# Nanobody design against a Bacillales 8-oxo-dGTP diphosphatase

This site on 8-oxo-dGTP diphosphatase from Bacillales poses a mixed chemical problem. Leucines and a phenylalanine lie among charged and polar residues, mostly on loops, so a binder has to cover nonpolar surface while leaving the neighboring charges either paired or in water.

Target sequence: MFEQSKHLVAVSALVKNRDGHVLMVRTHLRSDTWELPGGFVDAGEPLDQAVCREFLEETGVVIRPLGISGVYYNERLHVLSVVFHAEYVSGEITVQPEEIVEAKFVDLVDSNLDEYIKRPHIQTRTLDAIRTERSVPYETWDL

Starting nanobody sequence: EVQLVESGGGVVQPGGSLRLSCVASRILSGLYFMAWYRQTPGNQRDWLATIDIDDELGYADSVKGRFTVSRDNAKNTVYLQMNSLRPEDTALYYCRDYIRSYWGQGTLVTVSS

This is the structural model for those sequences.
């Protein structure tokens, strides 16, 4: 019997507050670096719903996804990572302590990424999101 | 049915040591990101230590220098070596497969004189 090939899917989002500052987290999994909030997609869960769920769970922040800034594949882990542009809607930062060491809004720009982001692949996807002005469309349907 | 099984808990005097084991089911391949947590009654589970696919380690400040996490992929096992144990280390200890969100059932550690 053939086993179907499987990939894990992760989502994250670039979200700015009114001051243009980016919401960043440090997780227990990767406490040496800051990164965009996100996590793994559940079975049957649309990606835009997953990123909203992860933001609310991890940071208490409500967002509205706008579109995709980039797609990235980790060959060793078999993880497809999808990064969204999203709008801040509401909520004050309240971290989920089982997952998140710290969360804050950062005035994150090209010249200071190295101060916050210590892993090359996280830098790449974050910088791409900052530099990309137009999102790629994302669509789901069930009919 | 059985995903992760912790063992090695018990009663130990202050200053003592224990080694916890977390054995993964044979249906799990690869222990990419594994973590140890502990829980006291009425509280959330506290993160203690993480080991990633590259054996990069992270520790909570409360256990740094006393606890060591390690992995034996041939045995599908992750270990937590606990040294210099204190009464406040008394808790139910869990391991977790971070990517697949599997939790073990826990193993009890009691530190008392």
């Amino acid at each position: 019997m053939f086993e179907q090939s499987k990939h894990l899917v992760a989502v994250s989002a670039l979200v700015k507050n009114r001051d243009g500052h980016v919401l960043m987290v440090r997780t227990h999994l990767r406490s040496d670096t800051w990164e965009l909030p996100g996590g793994f997609v559940d079975a049957g869960e649309p990606l835009d719903q997953a990123v909203c769920r992860e933001f609310l769970e991890e940071t208490g922040v409500v967002i509205r996804p706008l579109g995709i800034s980039g797609v990235y594949y980790n060959e060793r882990l078999h993880v497809l990572s999808v990064v969204f542009h999203a709008e801040y809607v509401s909520g004050e930062i309240t971290v989920q302590p089982e997952e998140i060491v710290e969360a804050k809004f950062v005035d994150l720009v090209d010249s200071n990424l190295d101060e916050y982001i210590k892993r090359p692949h996280i830098q790449t996807r974050t910088l791409d999101a900052i530099r990309t002005e137009r999102s790629v469309p994302y669509e789901t349907w069930d009919l | 049915e059985v995903q992760l099984v912790e063992s090695g808990g018990g009663v130990v005097q202050p200053g003592g040591s224990l080694r916890l084991s977390c054995v993964a089911s044979r249906i799990l391949s690869g222990l990419y990101f594994m973590a140890w947590y502990r829980q006291t009654p009425g509280n959330q589970r506290d993160w203690l230590a993480t080991i990633d696919i590259d054996d990069e380690l992270g520790y909570a400040d409360s256990v740094k220098g006393r606890f060591t996490v390690s992995r034996d992929n041939a045995k599908n096992t992750v270990y937590l070596q606990m040294n210099s144990l204190r009464p406040e280390d008394t808790a139910l200890y869990y391991c977790r497969d971070y990517i697949r969100s599997y939790w073990g059932q826990g193993t009890l550690v009691t530190v008392s004189s």

Numbering runs sequentially along each chain and follows no antibody scheme. Structures and binding changes alike are computed rather than measured, reflecting how a predictive model judges each variant's interface.

At the start, the binder's Phe33, Thr50 and Tyr98 surround target Leu29, while its Tyr32, Phe33 and Ile53 meet target Leu77. Salt bridges reach the target's Arg76, Glu98 and Glu99.

## 1. T50L/R96K

T50L/R96K is predicted to impair binding relative to the starting design, which is kept. Originally, Thr50 in CDR2 rests against target Leu29, and Arg96 in CDR3 forms a salt bridge with target Glu99. The mutant cannot be placed reliably on the target. Leucine may crowd the loop, or lysine may pair less well, but the two effects cannot be separated.

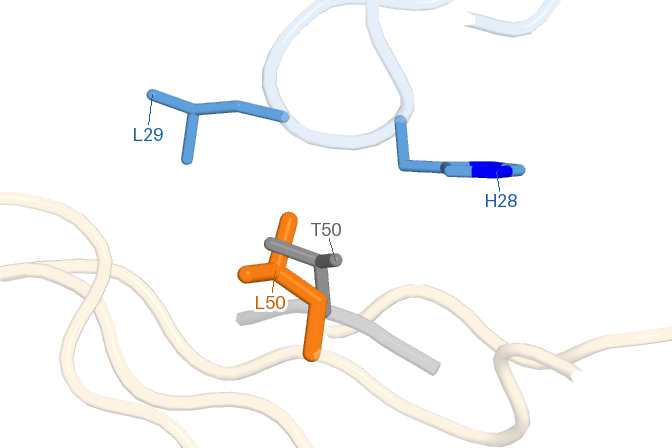
T50L near target His28 and Leu29, with the old side chain in gray, the new one in orange and target residues in blue. The close-ups each come from a single predicted structure, whose polar contacts are dashed; a bond that most other predictions lack is treated as absent in the text.

## 2. F33Y/G58N

F33Y/G58N comes out ahead in the prediction and becomes the best design so far. In CDR1, Phe33 touches target Leu29 and Leu77, whereas Tyr33 keeps only Leu29. In CDR2, Gly58 has no regular partner, but Asn58 hydrogen-bonds to target Ser31. That bond is a plausible source of the gain, although neither mutation is tested alone.

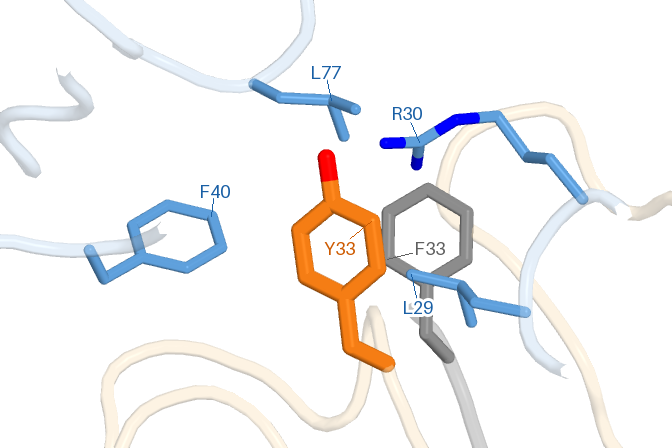
F33Y with target Leu29, Arg30, Phe40 and Leu77.

## 3. I99V

I99V leaves predicted binding about the same, so Ile99 stays. Both side chains at this CDR3 position lie against the target's strand residues Leu8 and Phe40, suggesting that isoleucine's extra carbon adds little.

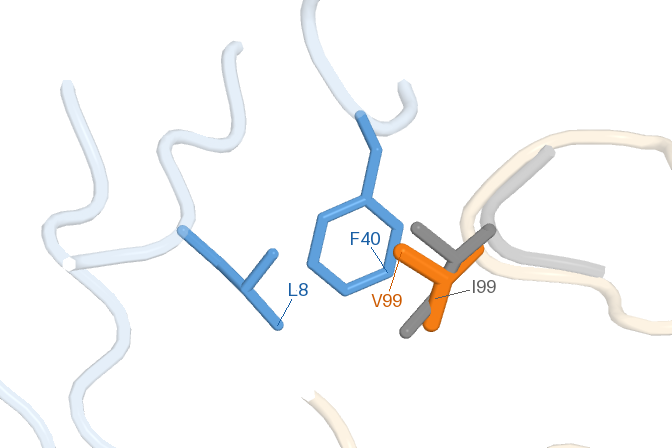
I99V beside target Leu8 and Phe40.

## 4. E56Q/I99N

The E56Q/I99N mutant is expected to be a weaker binder and is dropped. Beforehand, Glu56 in CDR2 makes no lasting contact, while Ile99 covers target Leu8 and Phe40. The mutant's placement is too uncertain to assign contacts. A polar amide would probably suit that nonpolar patch poorly, though losing the charge at position 56 may also matter.

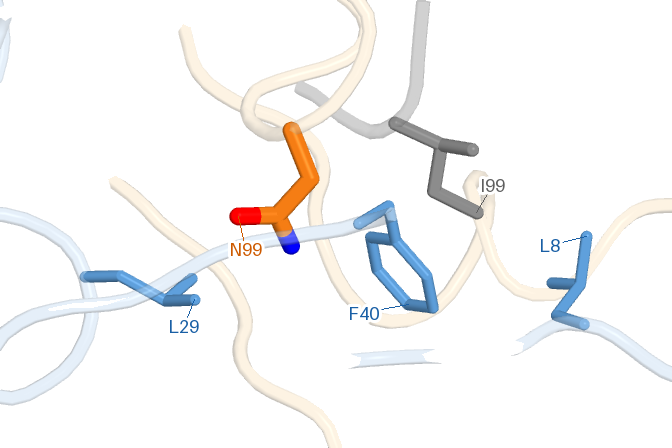
I99N with target Leu8, Leu29 and Phe40.

## 5. Y98W

Y98W is predicted to boost binding and is carried forward. Tyr98 in CDR3 touches only target Leu29, whereas Trp98 also reaches target His28 and Glu99. The larger indole ring appears to span the space between two target loops, packing against both.

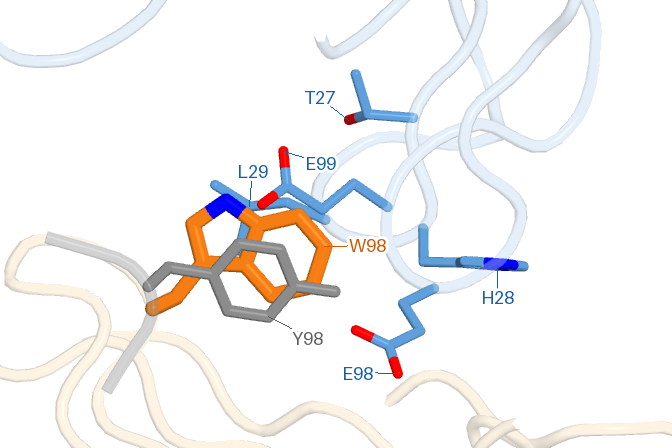
Y98W among target Thr27, His28, Leu29, Glu98 and Glu99.

## 6. Y32I

Y32I is expected to help and joins the best design so far. Although Tyr32 in CDR1 meets target Leu77 in the starting complex, it has no consistent contact by this stage. Ile32 regains Leu77, perhaps because a compact aliphatic side chain fits against the leucine more readily than a phenol ring.

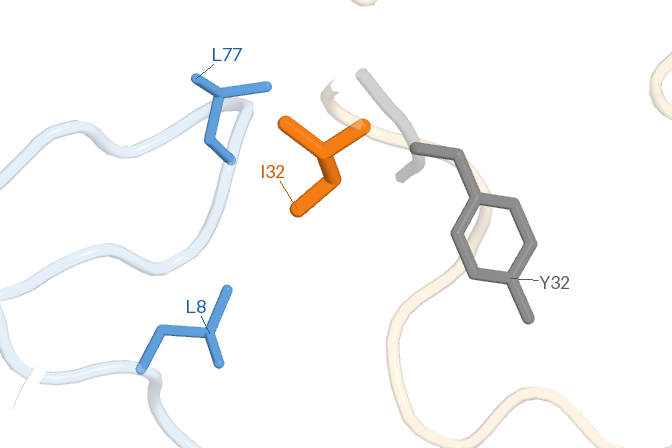
Y32I near target Leu8 and Leu77.

## 7. I99V

Repeated with Trp98 and Ile32 in place, I99V makes essentially no difference to the prediction and is not adopted. Valine again preserves isoleucine's contacts with target Leu8 and Phe40, so the patch seems to accept either branched hydrophobic residue.

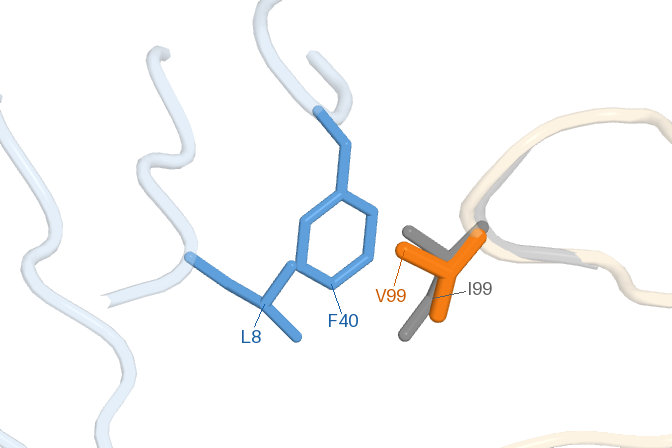
I99V with target Leu8 and Phe40.

## 8. W98N

W98N is predicted to diminish binding sharply, and Trp98 is retained. Where tryptophan lies against target His28, Leu29 and Glu99, asparagine yields no dependable model of the complex. A small polar side chain presumably cannot replace the broad surface of the ring.

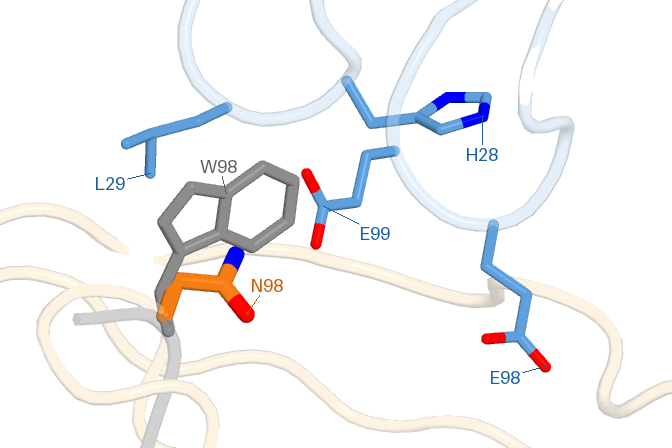
W98N near target His28, Leu29, Glu98 and Glu99.

## 9. S29M

S29M comes out roughly level in the prediction and is set aside. The binder's Ser29, in CDR1, has no stable contact, while Met29 reaches target Lys6 and Leu8. The added packing brings no evident benefit, possibly because ordering a flexible methionine offsets it.

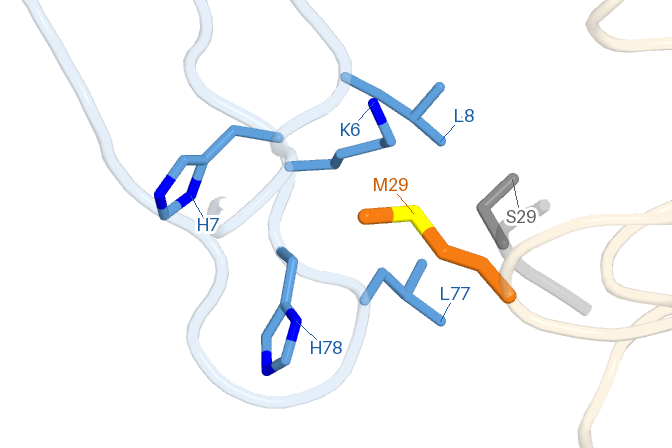
S29M with target Lys6, His7, Leu8, Leu77 and His78.

## 10. D55G

D55G is expected neither to help nor to hurt, so Asp55 remains. Neither residue at this CDR2 position engages the target steadily. Elsewhere, binder Arg45 gains packing against target Glu98, binder Ile53 loses target Leu77, and binder Asn58 loses a hydrogen bond to the backbone of target Leu29. These indirect shifts may balance out.

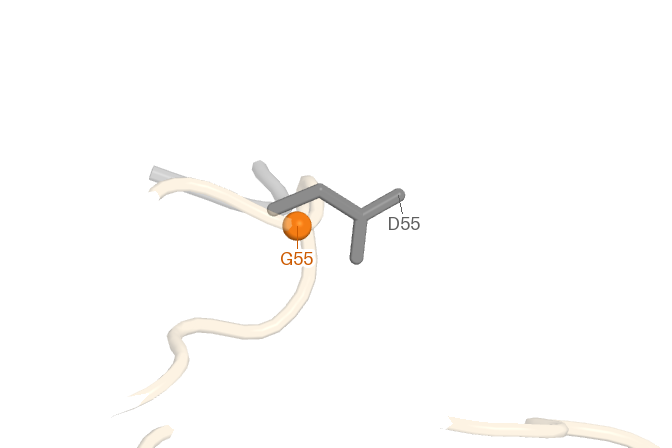
D55G, with no target residue close enough to be drawn.

## 11. R100Y

With R100Y, predicted binding is about unchanged, and the mutation is not kept. Arg100 in CDR3 only grazes target Leu8, whereas Tyr100 settles against it. More contact with that leucine from this position is apparently not enough to give an advantage.

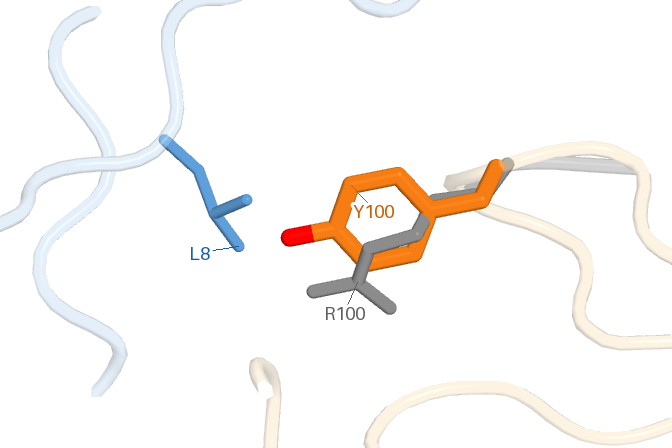
R100Y beside target Leu8.

## 12. N58Y

N58Y comes out behind in the prediction, leaving Asn58 in place. The asparagine hydrogen-bonds to target Ser31 and the backbone of target Leu29. Tyrosine trades these bonds for packing against target Arg30 and Asp32 and a hydrogen bond to target Arg119. The short amide's hold on the loop seems worth more than the ring's new contacts.

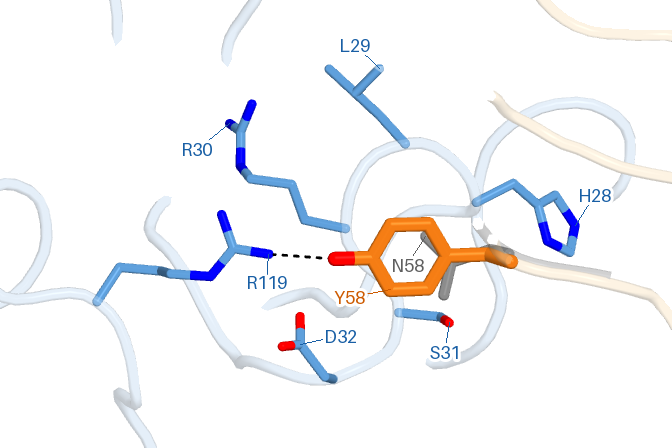
N58Y with the target stretch from His28 to Asp32 and target Arg119.

## 13. T50N

T50N is expected to hurt binding and is discarded. Both threonine and asparagine touch target Leu29, so the contacts alone do not explain the loss. Threonine's compact, branched shape and methyl group may suit the leucine better than an amide does.

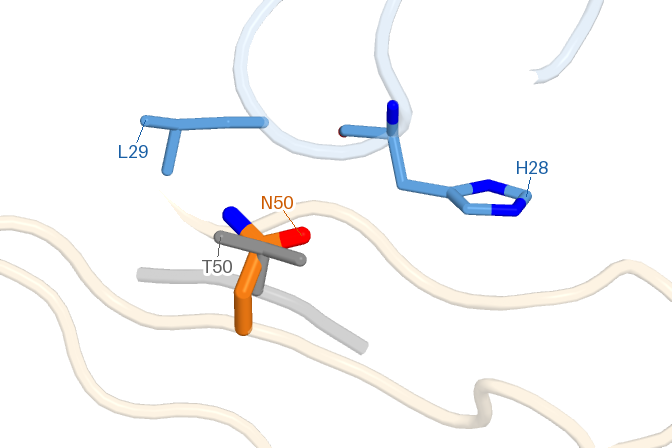
T50N next to target His28 and Leu29.

## 14. Y33Q/T50M

Y33Q/T50M is predicted to impair binding, and neither mutation is retained. Binder Tyr33 by now contacts target Phe40 as well as Leu29, while Gln33 keeps only Leu29. Met50 touches that leucine just as Thr50 does, and binder Asp52 gains contact with it too. Lost aromatic packing, extra bulk at position 50, or both could be responsible.

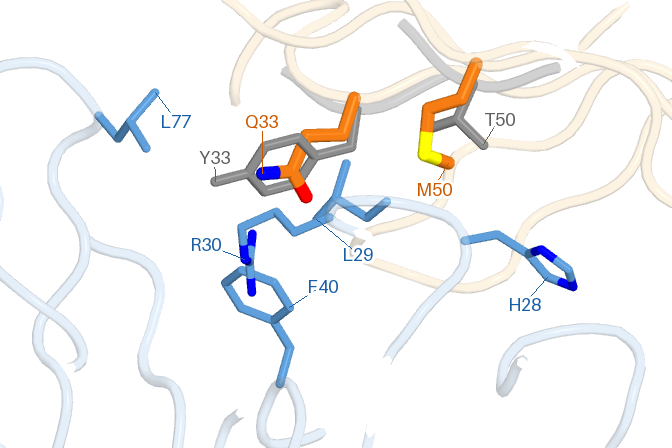
Y33Q/T50M with target His28, Leu29, Arg30, Phe40 and Leu77.

## 15. S29Y

The S29Y mutant is expected to be a stronger binder and becomes the best design so far. Unlike serine, which lacks a steady partner, Tyr29 rests on target Leu8. Binder Arg100 also gains a hydrogen bond to the backbone of target Val41. Since methionine reaches Leu8 without a predicted gain, the benefit may come from the ring's rigidity or from that indirect bond.

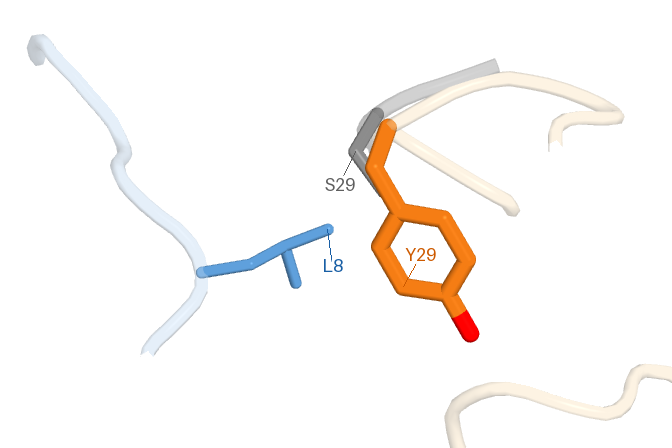
S29Y beside target Leu8.

## 16. W98M

W98M falls far behind in the prediction, so Trp98 stays. Methionine holds on to target Leu29 but gives up His28 and Glu99, and binder Asn58 loses its bond to the target Leu29 backbone. Hydrophobicity alone seems insufficient here: the tyrosine, asparagine and methionine variants all point to the value of tryptophan's wide, flat ring.

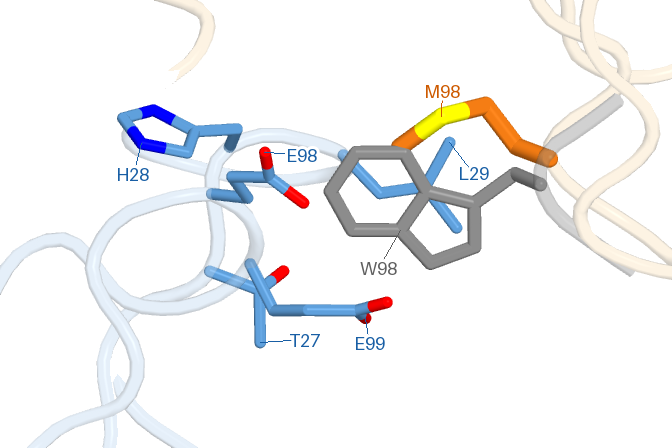
W98M among target Thr27, His28, Leu29, Glu98 and Glu99.

## The resulting design

The best design overall carries S29Y/Y32I/F33Y/G58N/Y98W. It comes out far ahead of the starting nanobody in the prediction, although confidence in its modelled interface is moderate.

Final sequence: EVQLVESGGGVVQPGGSLRLSCVASRILYGLIYMAWYRQTPGNQRDWLATIDIDDELNYADSVKGRFTVSRDNAKNTVYLQMNSLRPEDTALYYCRDWIRSYWGQGTLVTVSS

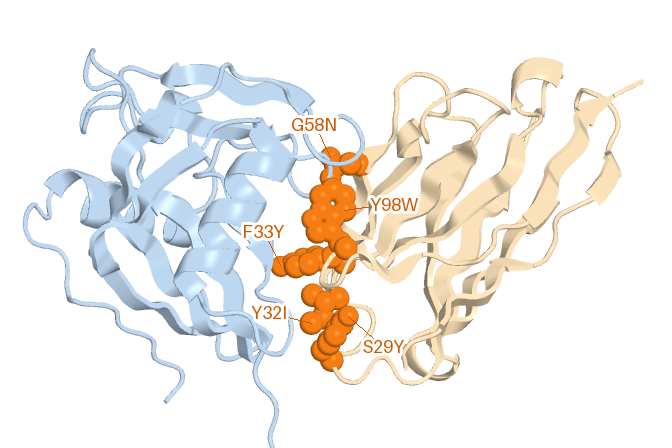
The whole final complex, with the target in pale blue, the binder in pale orange and side chains that differ from the start as orange spheres.

## What this target wants from a binder

The predictions favor a close fit around the target loop bearing His28, Leu29 and Ser31. The clearest preference is for tryptophan at binder position 98, linking that loop to target Glu99. Beside it, they favor a small threonine at 50 and a hydrogen-bonding asparagine at 58. Tyrosine at 33 covers target Leu29 and Phe40, though its support comes only from paired mutations.

On the other nonpolar patches, the predictions favor isoleucine at binder position 32 against target Leu77, tyrosine at 29 against target Leu8, and isoleucine or valine at 99 against target Leu8 and Phe40. In the final model, binder Arg45, Arg96, Asp54 and Glu56 pair with target Glu98, Glu99, Arg76 and Arg119, respectively, although no mutant isolates these salt bridges.

The predictions argue most strongly against a smaller, nonaromatic residue at binder position 98, and also against tyrosine at 58 and asparagine at 50. Larger residues at 50 and polar amides at 33 or 99 are suspect on the evidence of double mutants. Added contact alone, as with binder Met29 or Tyr100, is not enough to improve predicted binding.